# Side-chain recognition between a minibinder and bacterial Ribonuclease 3

The target was bacterial Ribonuclease 3, an enzyme that cleaves double-stranded RNA.

Target sequence: MSVERIIGYEFKDKSLLELALTHASTATGKTYERLEFLGDRVLGMAVADTLYNKFPEEPEGDLARRLSALVQGETLAQIAREYALGDFIQLSEAERNSGGADNDHILADIVEAILGALYLDADYKTCQKVVSHLWGDRFYEMTQPPQHPKTRVQEWVQSKALGLPSYEIVGQSGPDHAPVFEVRLSVDGYDSVTARGRSRQEAEKKAANRFMKDKG

Starting design: RLFLDFDYYNPFHAVAYVVRQQRRKGGPYDPEIQRRLREAVEDVDDPDEAVEIAEALYEELRR

The predicted pose of the binder on its target:
Amino acid sequence: MSVERIIGYEFKDKSLLELALTHASTATGKTYERLEFLGDRVLGMAVADTLYNKFPEEPEGDLARRLSALVQGETLAQIAREYALGDFIQLSEAERNSGGADNDHILADIVEAILGALYLDADYKTCQKVVSHLWGDRFYEMTQPPQHPKTRVQEWVQSKALGLPSYEIVGQSGPDHAPVFEVRLSVDGYDSVTARGRSRQEAEKKAANRFMKDKG
Amino acid sequence: RLFLDFDYYNPFHAVAYVVRQQRRKGGPYDPEIQRRLREAVEDVDDPDEAVEIAEALYEELRR
């Protein structure tokens, strides 16, 4: 199995792909850092281009938030792990034994370096196709604006044909000028959840958020 | 179901899809499970069949 099969492109110059996969621990003197530098810019353009076309009604502020989330190192590392790209990294034996093939920073660097190599061997349009493919539905993970938590619960229970959610104060503590409220959210057929807040409404929102995390 | 908008089918995308769905359910990434899934689907030509095989094998291996 190969990186070329994963990204759907066969390199004309295999040494570019080898360089993109070569970590500094190998002490070869030529490693992926320059390709990573180039790939960082290629990725930013490819994601921005894709967002511009997929969300033509969104203002630039929303596009910028999507872009930041899609290109951050955590996201790159997640994608690298989903495709097991760590298996192809050239590391020293010591670095590999220390878990270098599962290192967030190395994994993120490799994704960018591969795109840098791809840009040099092919063209920008090929890079854009590969990014669209590897990112998959991540471009749409933020298509629903954050809903008010209680509204999310209400819509969820309606989608399941359940009874309406019930919020009940089950505790109040603290001094009169700084009370702490405890609220229980109950949904038919599901374990109740409780949450605390400085007001009933704050506690209800927290309970709704916890319910949605637990169920769904 | 997630369909790839690439020019060709690659069975490893079925593995990535399954791994991602399990992450959404709170499952950890497990490189050995991923390796087993890739081996199981590498010669499968049908995307839907590859997903079904990967899902079934994932459930078997996580026990």

The starting design, a helical minibinder of 63 residues, had no reliably predicted position on the target. At each step, mutations were made in the running best and the variant was compared with it. All structures and outcomes here came from computational prediction, and none was measured in a laboratory.

Step 1. E32->A/D45->T outperformed the starting design in silico and became the running best. The binder now took up a defined position, with helices 1 and 2 facing the target around its residues R81 to D87. Yet neither A32, in binder helix 2, nor T45, in a loop, made a lasting contact, so the contacts did not explain the gain. Removing the acidic side chains may have helped indirectly, through the binder's fold or overall charge.

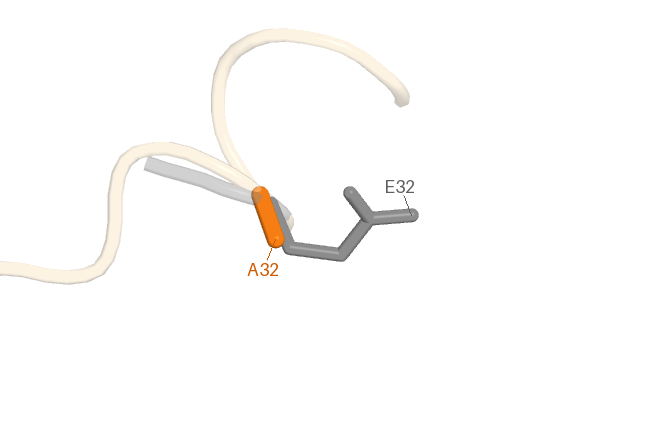
E32->A, with the old binder laid onto the new pose and no target residue near enough to draw; close-ups show old side chains in gray, new ones in orange and target residues in blue. These views use one predicted model apiece and draw its polar contacts as dashes; the description keeps to bonds found in a majority of the models.

Step 2. R20->E was predicted to be severely damaging and was discarded. In binder helix 1, R20 had formed salt bridges with target E82, D137 and E141 while resting against E82 and R138. With glutamate there, the binder had no dependable placement. An acid at this position would face a cluster of other acids, and the resulting repulsion probably outweighed any attraction to target R138.

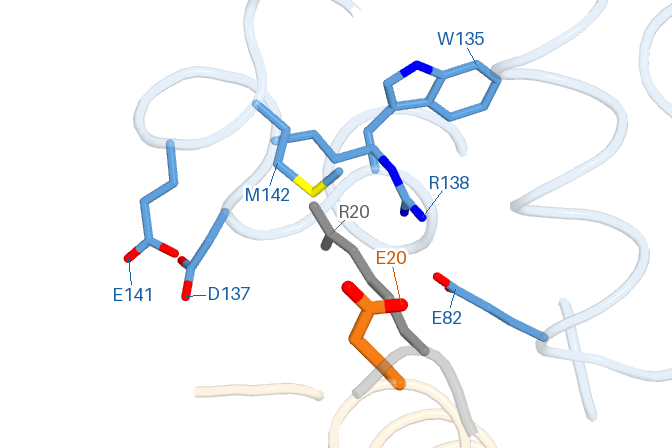
R20->E, shown with target E82, W135, D137, R138, E141 and M142.

Step 3. P31->I/D48->P underperformed in silico and was not kept. Binder P31, in helix 2, had only grazed target A84 and D87, and D48, in helix 3, had made no persistent contact. The variant nevertheless lost its defined position. Because proline restricts the backbone and lacks an amide hydrogen, removing it from one helix or adding it to another could have disturbed the fold.

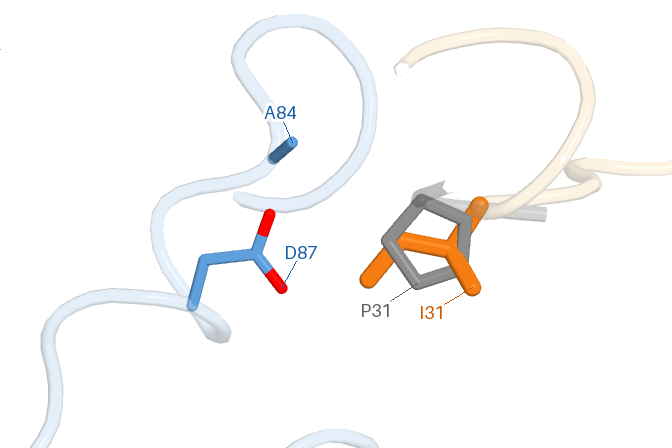
P31->I, shown with target A84 and D87.

Step 4. L2->K/F12->A/Q34->L/E42->K was predicted to be damaging and was set aside. Binder F12, in helix 1, had lain against target M1 and R5. Q34, in helix 2, had hydrogen-bonded to the backbone of target R81 and E82 and rested on A84. Of the binder's loop residues, E42 had brushed target M1 and R5, while L2 had no regular partner. The variant could not be placed with confidence. Alanine lacks the aromatic surface of phenylalanine and a leucine side chain cannot hydrogen-bond, so both were plausible causes, though neither was tested alone.

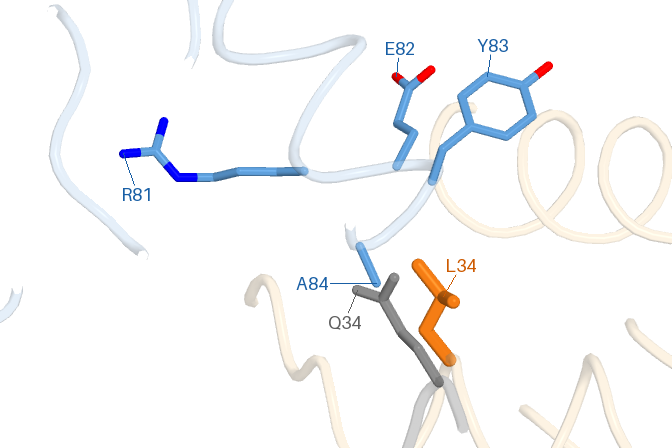
Q34->L, shown with target R81, E82, Y83 and A84.

Step 5. R1->G/L4->Y was predicted to be tolerated, with no clear gain, and the running best stood. Both positions lay in the binder's N-terminal loop and had made no stable contact. G1 still made none, and the larger Y4 only just reached target G8, apparently too glancing a touch to matter.

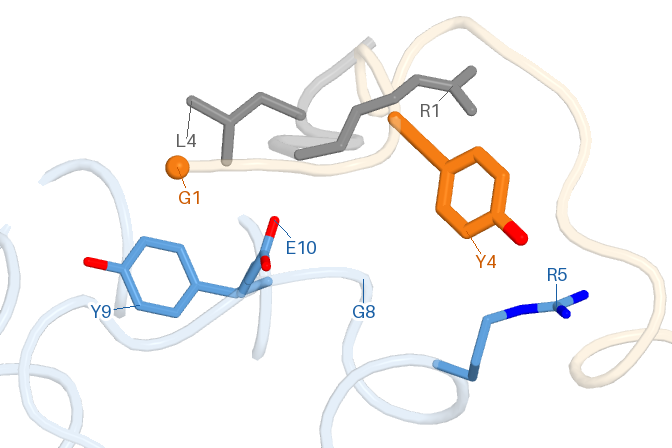
L4->Y and R1->G, with the old binder laid onto the new pose, shown with target R5, G8, Y9 and E10.

Step 6. R1->E/R23->G/R24->A/D48->A underperformed in silico and was dropped. Binder R1 and D48 had not engaged the target. In helix 1, R23 had sat near the like-charged target R81, and R24 had formed a salt bridge with target E141. No well-defined complex remained after the mutations. Glycine may have loosened the helix, and losing so much positive charge may have made the binder less suited to the target's acidic patch, but the effects could not be separated.

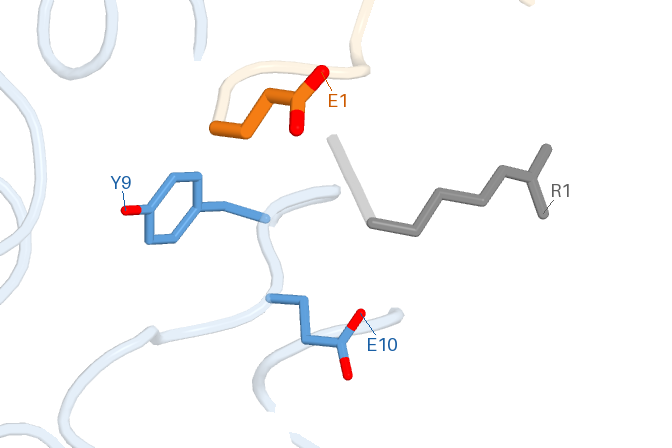
R1->E, with the variant laid onto the earlier design's pose, shown with target Y9 and E10.

Step 7. F3->Y/Y8->L/R20->K/D48->Q was predicted to be neutral and was not carried forward. Binder K20 kept the packing against target E82 and R138 and the salt bridges with D137 and E141, but not the bridge with E82. In the binder's N-terminal loop, L8 newly met target H133 and Y3 skimmed D137, while Q48 stayed out of contact. Binder R38 lost a hydrogen bond to the backbone of target Y83. Set beside step 2, this suggested that positive charge at position 20 mattered more than the exact shape of arginine, although the other mutations could have masked a cost.

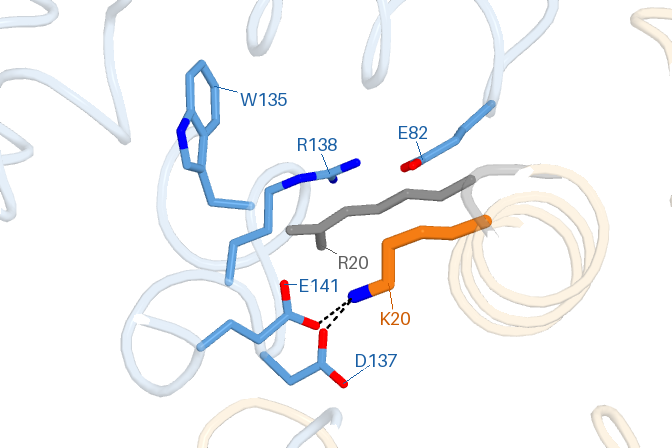
R20->K, shown with target E82, W135, D137, R138 and E141.

Step 8. E42->K, now on its own, was predicted to be tolerated without displacing the running best. Where the binder's loop glutamate had lightly touched target M1 and R5, lysine made a backbone hydrogen bond to R5. The indifference to charge reversal suggested a peripheral position, and made this mutation an unlikely sole cause of the loss in step 4.

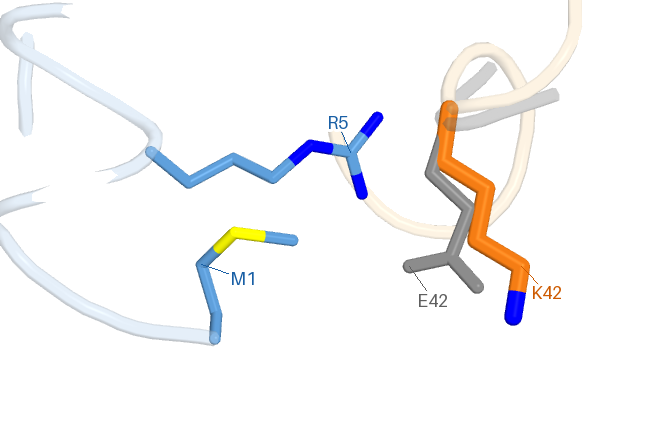
E42->K, shown with target M1 and R5.

Step 9. R35->E made no appreciable difference in silico and was not adopted. In binder helix 2, R35 had formed a salt bridge with target D87, whereas E35 found no partner. The binder shifted, its Q34 left target A84, and its R38 lost the hydrogen bond to the backbone of target Y83. These losses did not account for the even outcome, though an exposed salt bridge often contributes little because water competes for both charges.

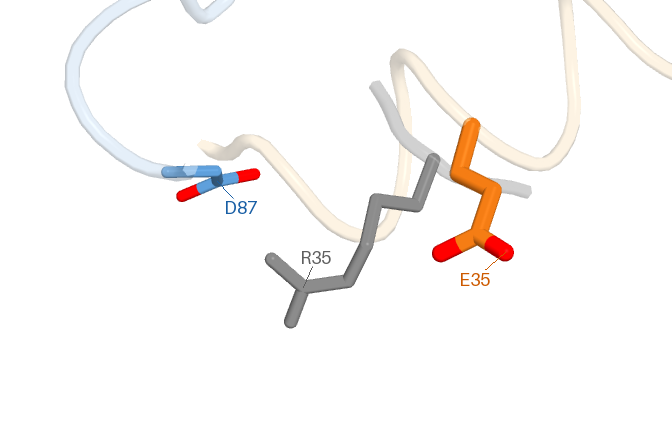
R35->E, shown with target D87.

Step 10. F3->V/R24->E was predicted to be tolerated, and the running best was unchanged. Binder position 3 remained out of contact. At position 24, the salt bridge with target E141 gave way to an approach between like charges. Binder R20 lost its bridge with target D137 and R38 its bond to target Y83, while binder Y8 gained a hydrogen bond to the backbone of target I7. That new bond may have compensated, but position 24 appeared far less sensitive to charge than position 20, a helical turn away.

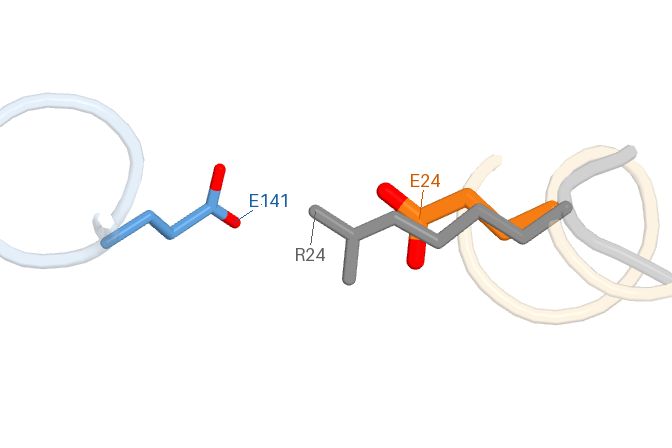
R24->E, shown with target E141.

Step 11. P11->E was predicted to be highly advantageous and became the running best. The proline, in binder helix 1, had made no sustained contact, whereas glutamate formed a salt bridge with target R5. The binder shifted: its F12 moved from target M1 and R5 onto S2 and F88, its Y8 settled on target G8, and its R20 gave up the bridge with target E141. This single mutation probably helped both by pairing with an available positive charge and by reseating the neighboring aromatic ring. Glutamate also suits the first turn of a helix.

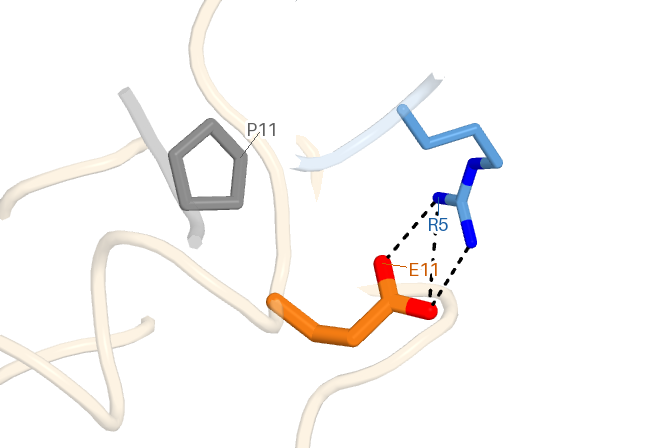
P11->E, shown with target R5.

Step 12. V19->I/Q22->E/G27->A/E42->A outperformed the running best in silico and replaced it. In binder helix 1, I19 lay against target E82 as valine had, while E22 and the loop residues A27 and A42 stayed out of contact like their predecessors. The new contacts arose elsewhere: binder Y8 and F12 packed against target R5, and binder R23 formed a salt bridge with target E82. The larger isoleucine may have fitted more snugly, or alanine may have stiffened the loop at position 27, but no individual mutation could be credited.

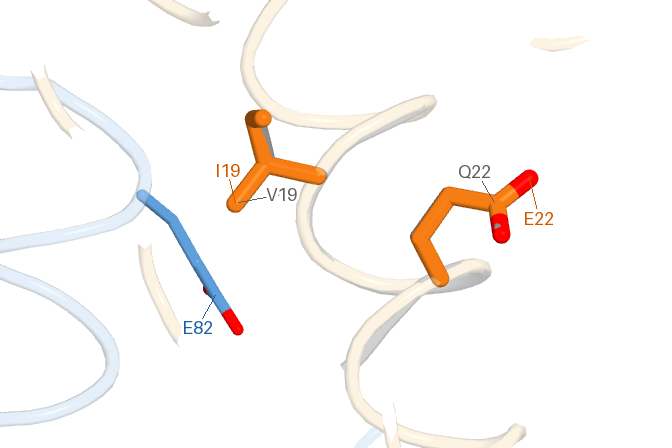
V19->I and Q22->E, shown with target E82.

Step 13. Y8->Q/N10->D/A16->Y/Y29->S underperformed by a wide margin in silico and was rejected. In the binder's loops, Y8 had rested on target R5, N10 had hydrogen-bonded to that residue's backbone, and Y29 had lain across target R81 and D102. Binder A16, in helix 1, had fitted against target E82 and Y83. The variant had no settled position. A tyrosine may have been too bulky for the space alanine occupied, aspartate could not normally donate asparagine's side-chain hydrogen bond, and aromatic packing was removed as well. Any of these could have contributed.

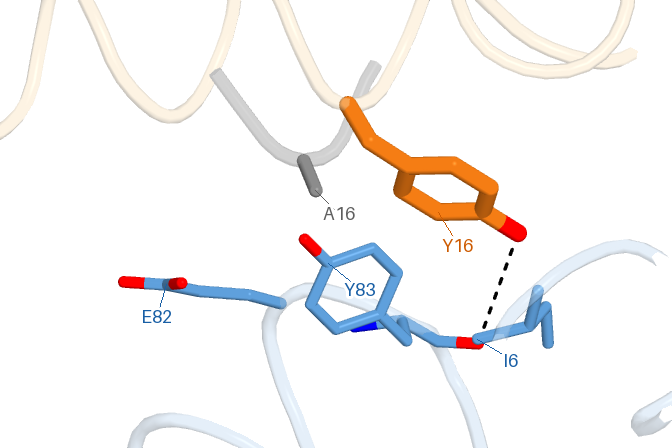
A16->Y, shown with target I6, E82 and Y83.

Step 14. F6->S was predicted to be neutral and was not retained. Binder F6, in the N-terminal loop, had packed against target I7 and H133. Serine made no lasting contact, and binder H13 also lost its packing on target H133. However, binder R1 gained a backbone-to-backbone hydrogen bond with target E10, and binder L2 reached target Y9 and T126. The loop seemed to have found another way to lie on the target that offset the missing ring.

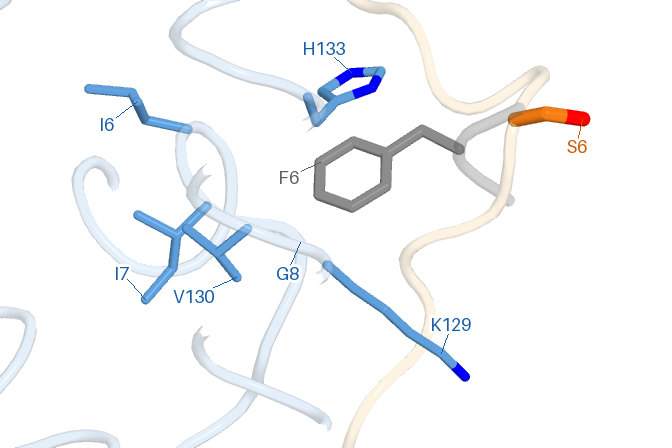
F6->S, shown with target I6, I7, G8, K129, V130 and H133.

Step 15. H13->S was predicted to be damaging and was not kept. In binder helix 1, H13 had hydrogen-bonded to the backbone of target I6 and packed against I6 and H133. Serine offered only a hydrogen bond to target H133. Binder F12 also lost contact with target F88, and binder R35 lost its bridge with target D87. The histidine ring probably filled space and supplied a polar contact together, in a way the short hydroxyl side chain could not.

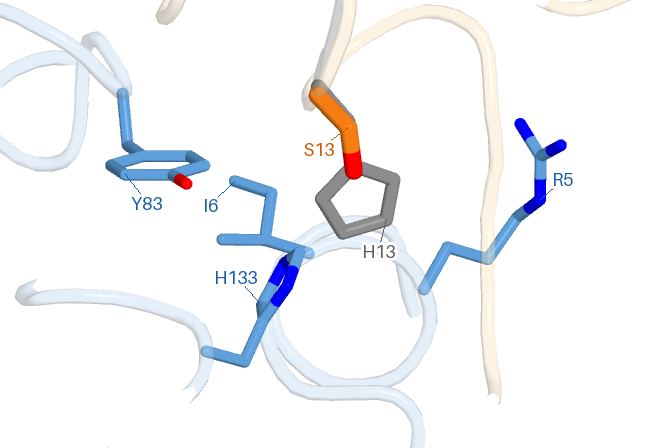
H13->S, shown with target R5, I6, Y83 and H133.

The best design overall was the one from step 12. It carried P11->E/V19->I/Q22->E/G27->A/E32->A/E42->A/D45->T, had a confidently predicted interface and far outperformed the starting design in silico.

Final design: RLFLDFDYYNEFHAVAYVIRQERRKGAPYDPAIQRRLREAVADVTDPDEAVEIAEALYEELRR

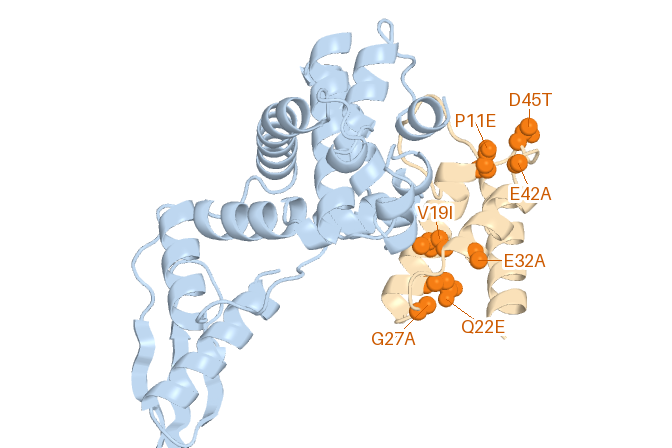
The whole final complex, with the target in pale blue, the binder in pale orange and side chains that differ from the start as orange spheres.

The predictions favored an interface carried by binder helix 1. The clearest preferences, each from a single mutation, were for glutamate at position 11 to pair with target R5, histidine at 13 to meet target I6 and H133, and a positive side chain at 20 to face target E82 and D137. With less direct evidence, they favored an aromatic ring at 12 against target S2, R5, I6 and F88, a small residue at 16 against target E82 and Y83, and an aliphatic residue at 19 and arginine at 23 beside target E82. Outside that helix, binder N10 and Q34 bonded to the target's backbone and Y29 covered target R81 and D102, though none was tested alone. Binder positions 6, 24, 35 and 42 were more forgiving. The changes to avoid, by these predictions, were an acid at 20, serine at 13 and a return to proline at 11, and more tentatively bulk at 16 or new glycines and prolines within the helices.